# Side-chain replacements in a minibinder against a DUF305 protein

The target was a DUF305 domain-containing protein from Rhodobacterales.

Target sequence: MDHSAMGHGDQASDMRSEIAGFDAMPEHVQENLRRMATTMPAMEEGMMQEDADVAFACAMIAHHQGAIDMAQVLLEYGDDPQMIELAGEIIAAQVGEIDEMTT

Starting binder sequence: SRLLDEADREFNRALDRAVEGAPPEEREAARRTAAFSRAVFRQHIEAARALPEEQIEGFYRYLVQLAFFLMPSPEEGFELERSLRRRLQ

Co-folded model of the target and the binder:
Amino acid sequence: MDHSAMGHGDQASDMRSEIAGFDAMPEHVQENLRRMATTMPAMEEGMMQEDADVAFACAMIAHHQGAIDMAQVLLEYGDDPQMIELAGEIIAAQVGEIDEMTT
Amino acid sequence: SRLLDEADREFNRALDRAVEGAPPEEREAARRTAAFSRAVFRQHIEAARALPEEQIEGFYRYLVQLAFFLMPSPEEGFELERSLRRRLQ
């Protein structure tokens, strides 16, 4: 597969064209950057909602989703038992808060 | 890199302020969560130090986004994001 195609329709997710040297970074760094390319635009769009209460809720949800993503990456790549346990606690708490905000 | 050193210091200072602002009964939990955030941010700072100097500014933009998500709230994340972006000017 070639990698000559740049970001048509998926510009936010194509980190390889935006960061020369991306492929040489640690795997957990690459994965975090990939996930942020999706979550950050969603958060910014939510903040643009005209209703202040809606904009706040969207920002909180997107922020929590990003935090969950980073904790999931640590679960996948980390090897410190205390950090792994904390990552699981963070995911459970953030998922619960998102459920409360969306019901 | 001076940019990375300043970002590291500013991130940790902002995180300290967030922990201090937490209700007393929640402060120990906030401290544990902050330890997670410090470790993650430090890992990315160290990855960036290995980059050629001309790549650091491009990567810095992603460090700013990471810092946003590692703060306890979007409000604190936005405040830190604005401060860190100002260092690119």

All structures and outcomes reflect a computer model's reading of the interface, and none was measured experimentally.

## Aromatic contacts of the second and third helices

The first trial put glutamate in place of the binder's Phe36, leucine in place of Gln43 and glutamine in place of Glu75, and was predicted to be severely damaging. No reliable complex emerged. Phe36 had rested against the target's Ala71, Leu74, Leu86, Ala87 and Ile90, a nonpolar patch probably ill suited to a charge, while Gln43 had given target His28 a hydrogen bond that leucine's side chain cannot make.

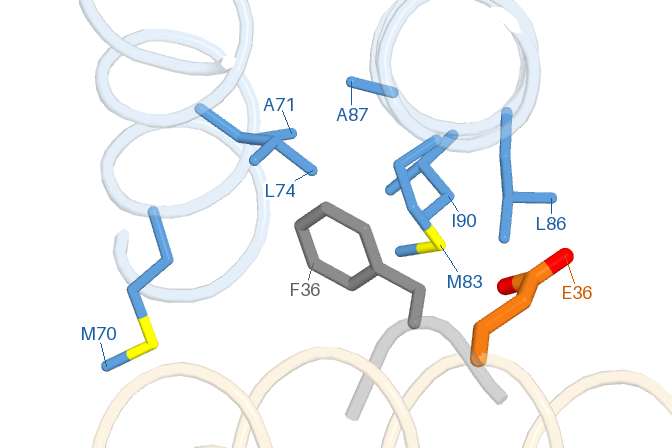
Glutamate in place of Phe36 near target Leu74, Leu86 and Ile90, with the old side chain gray, the new one orange and target residues blue. Throughout, dashed lines are the polar contacts of just the one model drawn; the text goes by what most predictions agree on, which may be fewer bonds.

Tyrosine in place of Arg32, methionine in place of Gln55 and isoleucine in place of Phe69 were together expected to reduce affinity. The binder's placement was uncertain. Previously, Arg32 had formed a salt bridge with target Glu89, Gln55 had hydrogen-bonded to the backbone of target Ala20, and Phe69 had lain among the target's Met36, Thr39, Met40, His63, Gly66 and Met70. Any of these could have mattered.

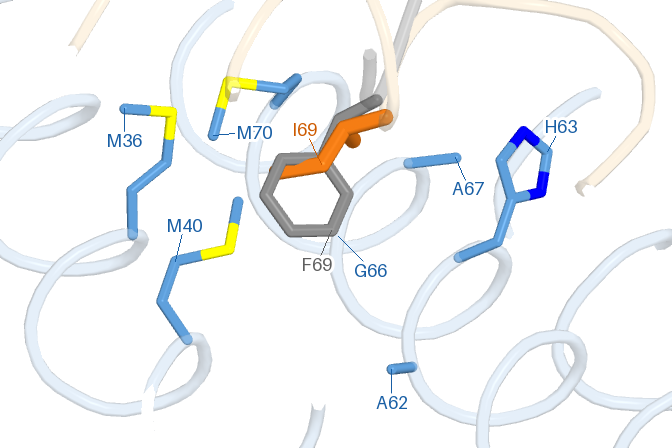
Isoleucine in place of Phe69, near target Met36, Met40, His63 and Met70.

With arginine in place of Phe68 and alanine in place of Phe69, predicted affinity fell sharply. The model could not settle on an arrangement. Two neighboring rings had been removed from a methionine-rich surface, the first from beside target Met43 and His63, and a charged chain and a methyl group were presumably poor substitutes.

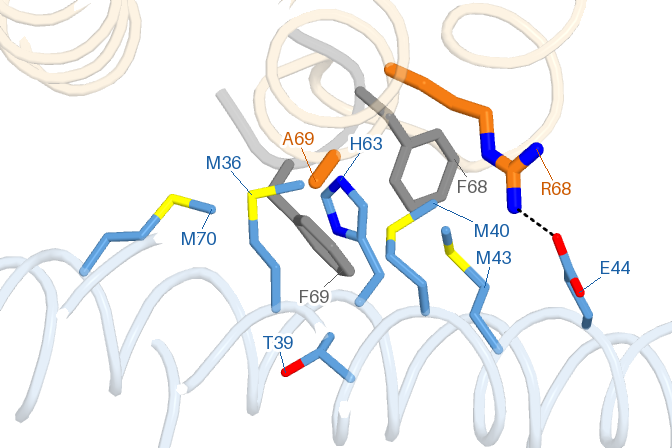
Arginine and alanine in place of Phe68 and Phe69, near target Met40, Met43 and His63.

## The third helix and its neighbors

Arginine in place of His44 with leucine in place of Tyr62 was predicted to be highly damaging. No trustworthy structure showed the new contacts. In the parent sequence, still the starting design, His44 had touched target Val29 and hydrogen-bonded to Asn32, while Tyr62 had covered the target's Met15, Ile19 and Leu33 and hydrogen-bonded to Glu18.

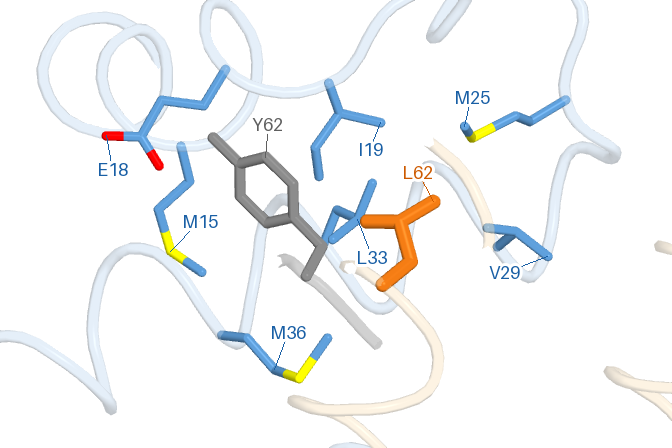
Leucine in place of Tyr62, near target Met15, Glu18 and Ile19.

The next trial paired leucine in place of Tyr62 with lysine in place of Pro74, and was also expected to reduce affinity greatly. Docking remained ambiguous. Pro74, in the fourth helix, had fitted against the target's Ala59, Met60 and His63, where a long charged chain might be awkward. The repeated leucine was suspect, but was never tested alone.

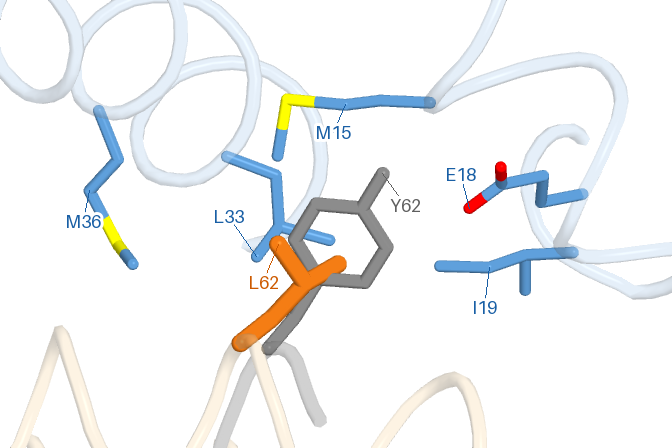
Leucine in place of Tyr62, beside target Glu18, Leu33 and Met36.

Tyrosine in place of Arg32 and isoleucine in place of Tyr62 proved damaging in the prediction. Both kept their nonpolar contacts, but the salt bridge to target Glu89 and the hydrogen bond to target Glu18 disappeared, as did the bond from binder Gln43 to target His28. The combined loss of polar anchors was a plausible cause.

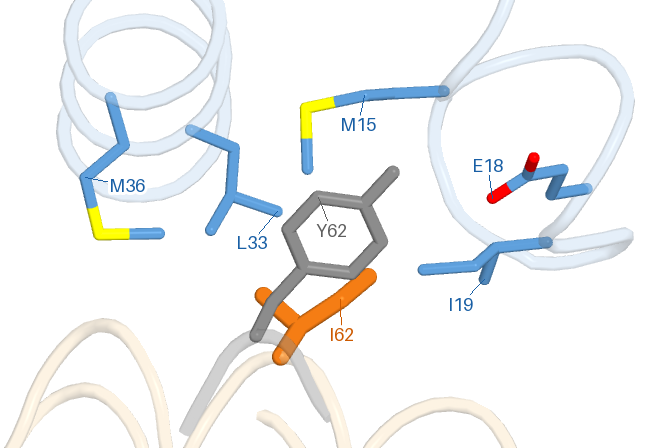
Isoleucine in place of Tyr62, near target Met15, Glu18 and Leu33.

Phenylalanine in place of Tyr62 and glutamine in place of Leu66 were predicted to be tolerated, and the parent sequence was retained. Phe62 preserved the packing without hydrogen-bonding to target Glu18, suggesting that this bond was dispensable here. Gln66 still touched target Met36 and Met70. Elsewhere, binder Phe68 gained a backbone hydrogen bond to target His63, while binder His44 lost its bond to Asn32.

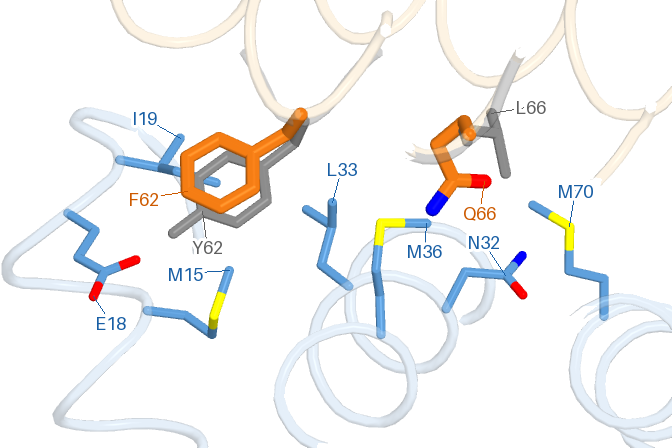
Phenylalanine and glutamine in place of Tyr62 and Leu66, near target Glu18, Met36 and Met70.

Phenylalanine in place of Leu66 with leucine in place of Phe68 was expected to enhance affinity, and this variant became the parent sequence. Phe66 kept target Met36 and Met70 and also reached Asn32. Leu68 held target Met43 but released His63, and binder Phe69 now touched Met43 too. Flexible methionines accommodate rings well, so moving the aromatic bulk may have improved the fit.

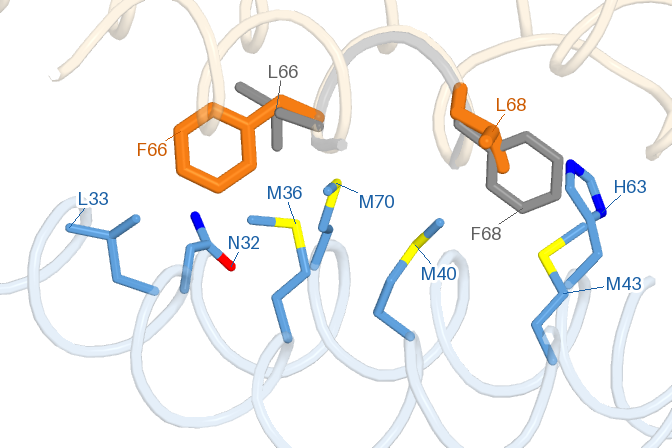
Phenylalanine and leucine in place of Leu66 and Phe68, near target Asn32, Met36 and Met43.

## The face around target Ile90

Leucine in place of Phe36 and threonine in place of Leu68 left predicted affinity about unchanged, and neither was adopted. Leu36 retained target Leu74, Leu86, Ala87 and Ile90, trading Ala71 and Met83 for Met70, so a smaller hydrophobic residue apparently sufficed. Thr68 shifted from target Met43 to Met40 and made a backbone hydrogen bond to His63.

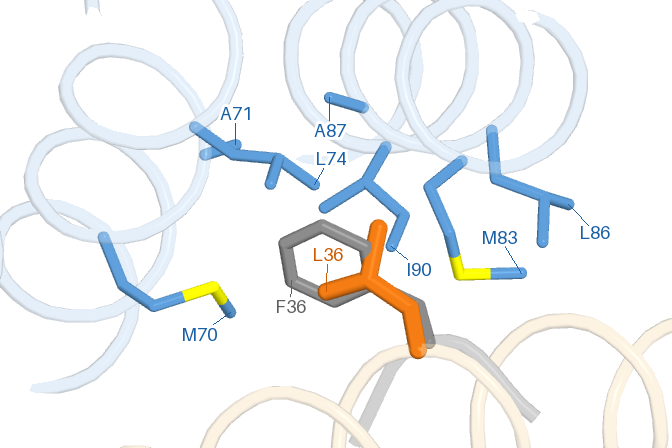
Leucine in place of Phe36, near target Leu74, Leu86 and Ile90.

The trial with tyrosine in place of Thr33 and valine in place of Glu75 was predicted to be advantageous, and both replacements were carried forward. Threonine had only grazed target Ile90, whereas tyrosine lay against it. Valine gave up the glutamate's contact with target Phe56 and found no consistent partner. Better coverage of Ile90 was the more visible explanation, although removing a charge might also have contributed.

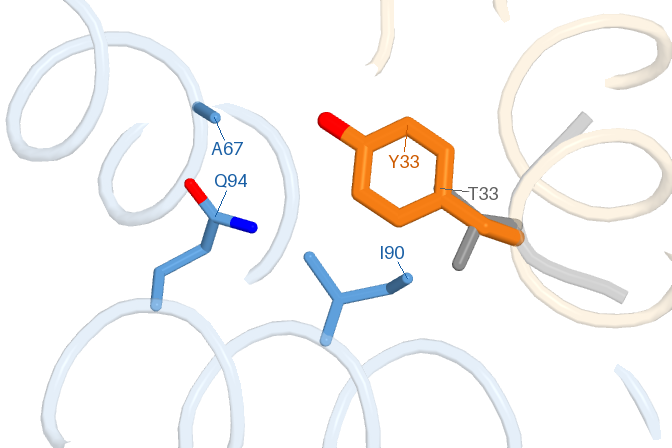
Tyrosine in place of Thr33, near target Ala67, Ile90 and Gln94.

## The methionine-rich center

Histidine in place of Phe66 and serine in place of Phe69 were expected to reduce affinity drastically. The binder could not be positioned with confidence. Between them, the two rings had covered the target's Leu33, Met36, Met40, Met43 and Met70, a surface that more polar side chains probably matched poorly.

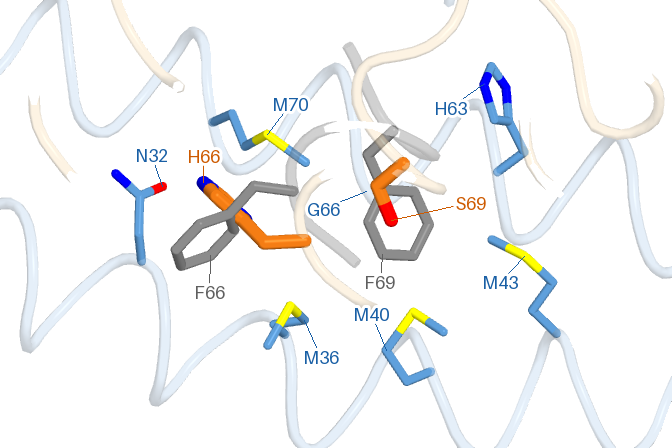
Histidine and serine in place of Phe66 and Phe69, near target Met36, Met40 and Met70.

Isoleucine in place of Phe69 with asparagine in place of Pro74 was predicted to be damaging. Both positions gained hydrogen bonds to target His63, the isoleucine through its backbone. However, Ile69 lost packing against target Met43 and His63 while gaining Met36, and binder Tyr62 and Phe66 also shed contacts. The new bonds seemingly did not compensate for the altered packing.

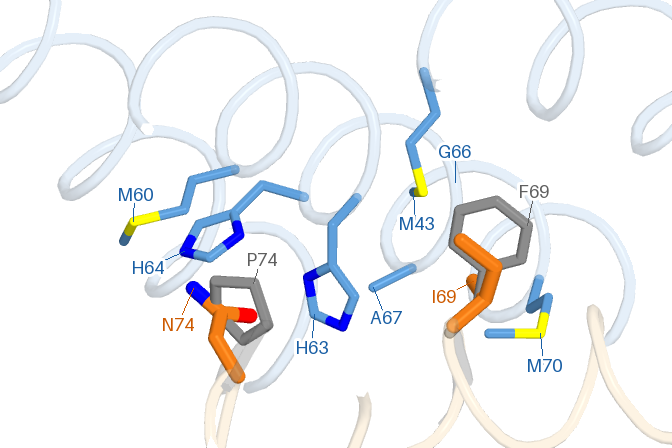
Isoleucine and asparagine in place of Phe69 and Pro74, near target Met43, Met60 and His63.

## The flanks of the interface

A large drop in affinity was predicted for histidine in place of Ala47 and isoleucine in place of Phe59. His47 touched target Pro26, as alanine had. Ile59 met only target Ile19, whereas the ring had reached Phe22, Met25, Val29 and Leu33. The contacts could not distinguish the cost of that lost packing from possible crowding by histidine.

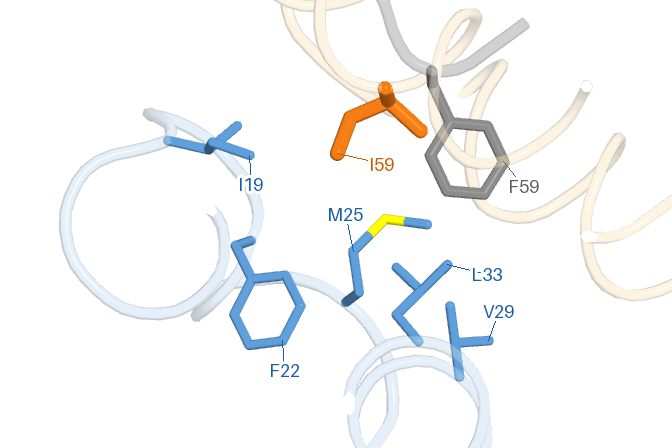
Isoleucine in place of Phe59, near target Ile19, Phe22 and Met25.

Proline in place of Arg32, combined with phenylalanine in place of Leu68, was predicted to be very damaging. Phe68 regained its original contact with target His63. Pro32 still touched target Leu86 but forfeited the salt bridge to Glu89, and because proline also disrupts helices, it was the likelier cause.

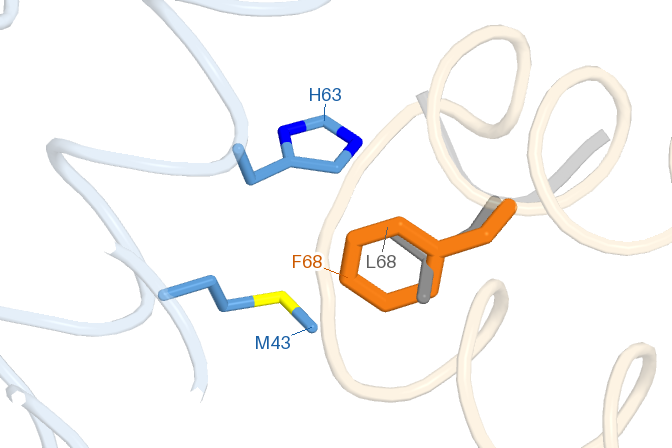
Phenylalanine in place of Leu68, beside target Met43 and His63.

Arginine in place of Tyr33, isoleucine in place of Phe59 and lysine in place of Tyr62 were jointly expected to enhance affinity, and all entered the parent sequence. Arg33 maintained contact with target Ile90. Lys62 touched fewer residues than tyrosine, but kept target Met15 and Met36 and turned the hydrogen bond with Glu18 into a salt bridge, a possible source of the gain. Ile59 touched only target Met25, while binder Leu51 picked up Ile19. Isoleucine at position 59 was thus acceptable in this setting, which cast more suspicion on the earlier His47.

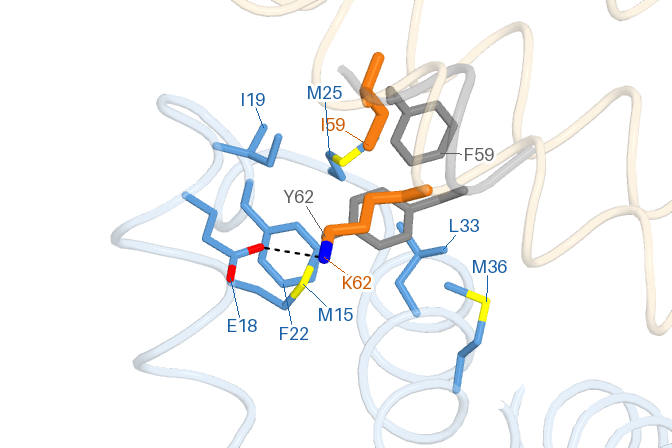
Isoleucine and lysine in place of Phe59 and Tyr62, near target Met15, Glu18 and Met25.

Asparagine in place of Gln43 and serine in place of Phe69 lowered predicted affinity steeply. The modelled complex was too uncertain to interpret. The shorter amide might not have reached target His28, and serine could hardly have filled the ring's space among the target's methionines.

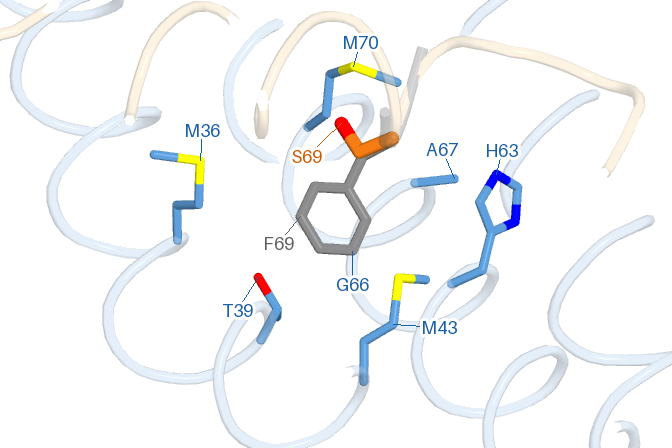
Serine in place of Phe69, overlaid on the parent's pose near target Met36, Met43 and His63.

Glutamine in place of Gly58 and tyrosine in place of Phe78 were predicted to be neutral and were not kept. Gln58 packed against target Ile19, which glycine had scarcely reached, and hydrogen-bonded to the backbone of Glu18. Tyr78 preserved the contacts with target Met43 and Met47. The contacts did not explain why the additions brought no benefit.

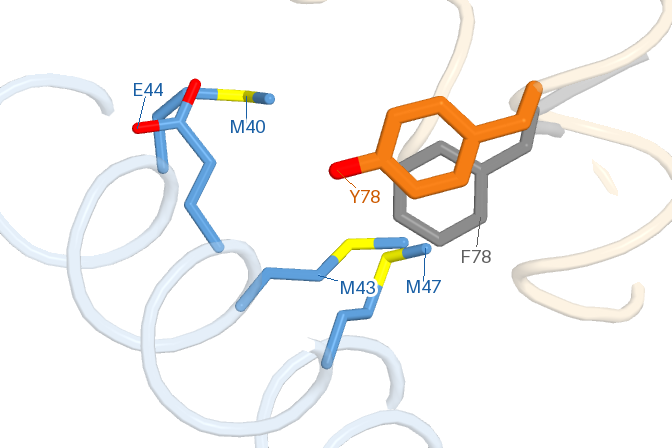
Tyrosine in place of Phe78, near target Met43 and Met47.

## The interface as a whole

The best design carried Arg33, Ile59, Lys62, Phe66, Leu68 and Val75. Its interface was modelled with confidence, and it was expected to bind far better than the starting design.

Final binder sequence: SRLLDEADREFNRALDRAVEGAPPEEREAARRRAAFSRAVFRQHIEAARALPEEQIEGIYRKLVQFALFLMPSPVEGFELERSLRRRLQ

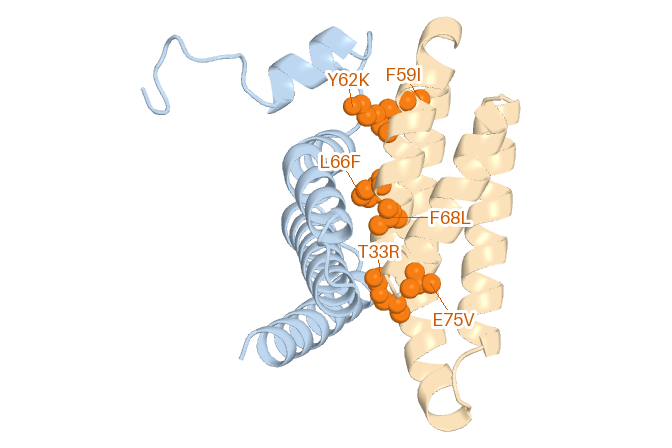
The final complex, with the target pale blue, the binder pale orange and side chains that differ from the start as orange spheres.

The predictions favored a hydrophobic center, with binder Phe66 and Phe69 against the target's methionines and leucine, or tolerably threonine, at position 68. Position 36 suited phenylalanine or leucine against target Leu74, Leu86 and Ile90, and position 33 a long side chain reaching Ile90. Pro74 and an aromatic residue at 78 covered the region around target Met60, Met43 and Met47. Around this core, the favored design paired Arg32 with target Glu89 and Lys62 with target Glu18, and kept hydrogen bonds from Gln43, His44 and Gln55.

Since replacements were always combined, individual blame remained an inference. Every variant lacking Phe69 or Arg32 fared worse, however, and the predictions also argued against glutamate at 36, histidine at 47, leucine or isoleucine at 62, and polar substitutes for Pro74.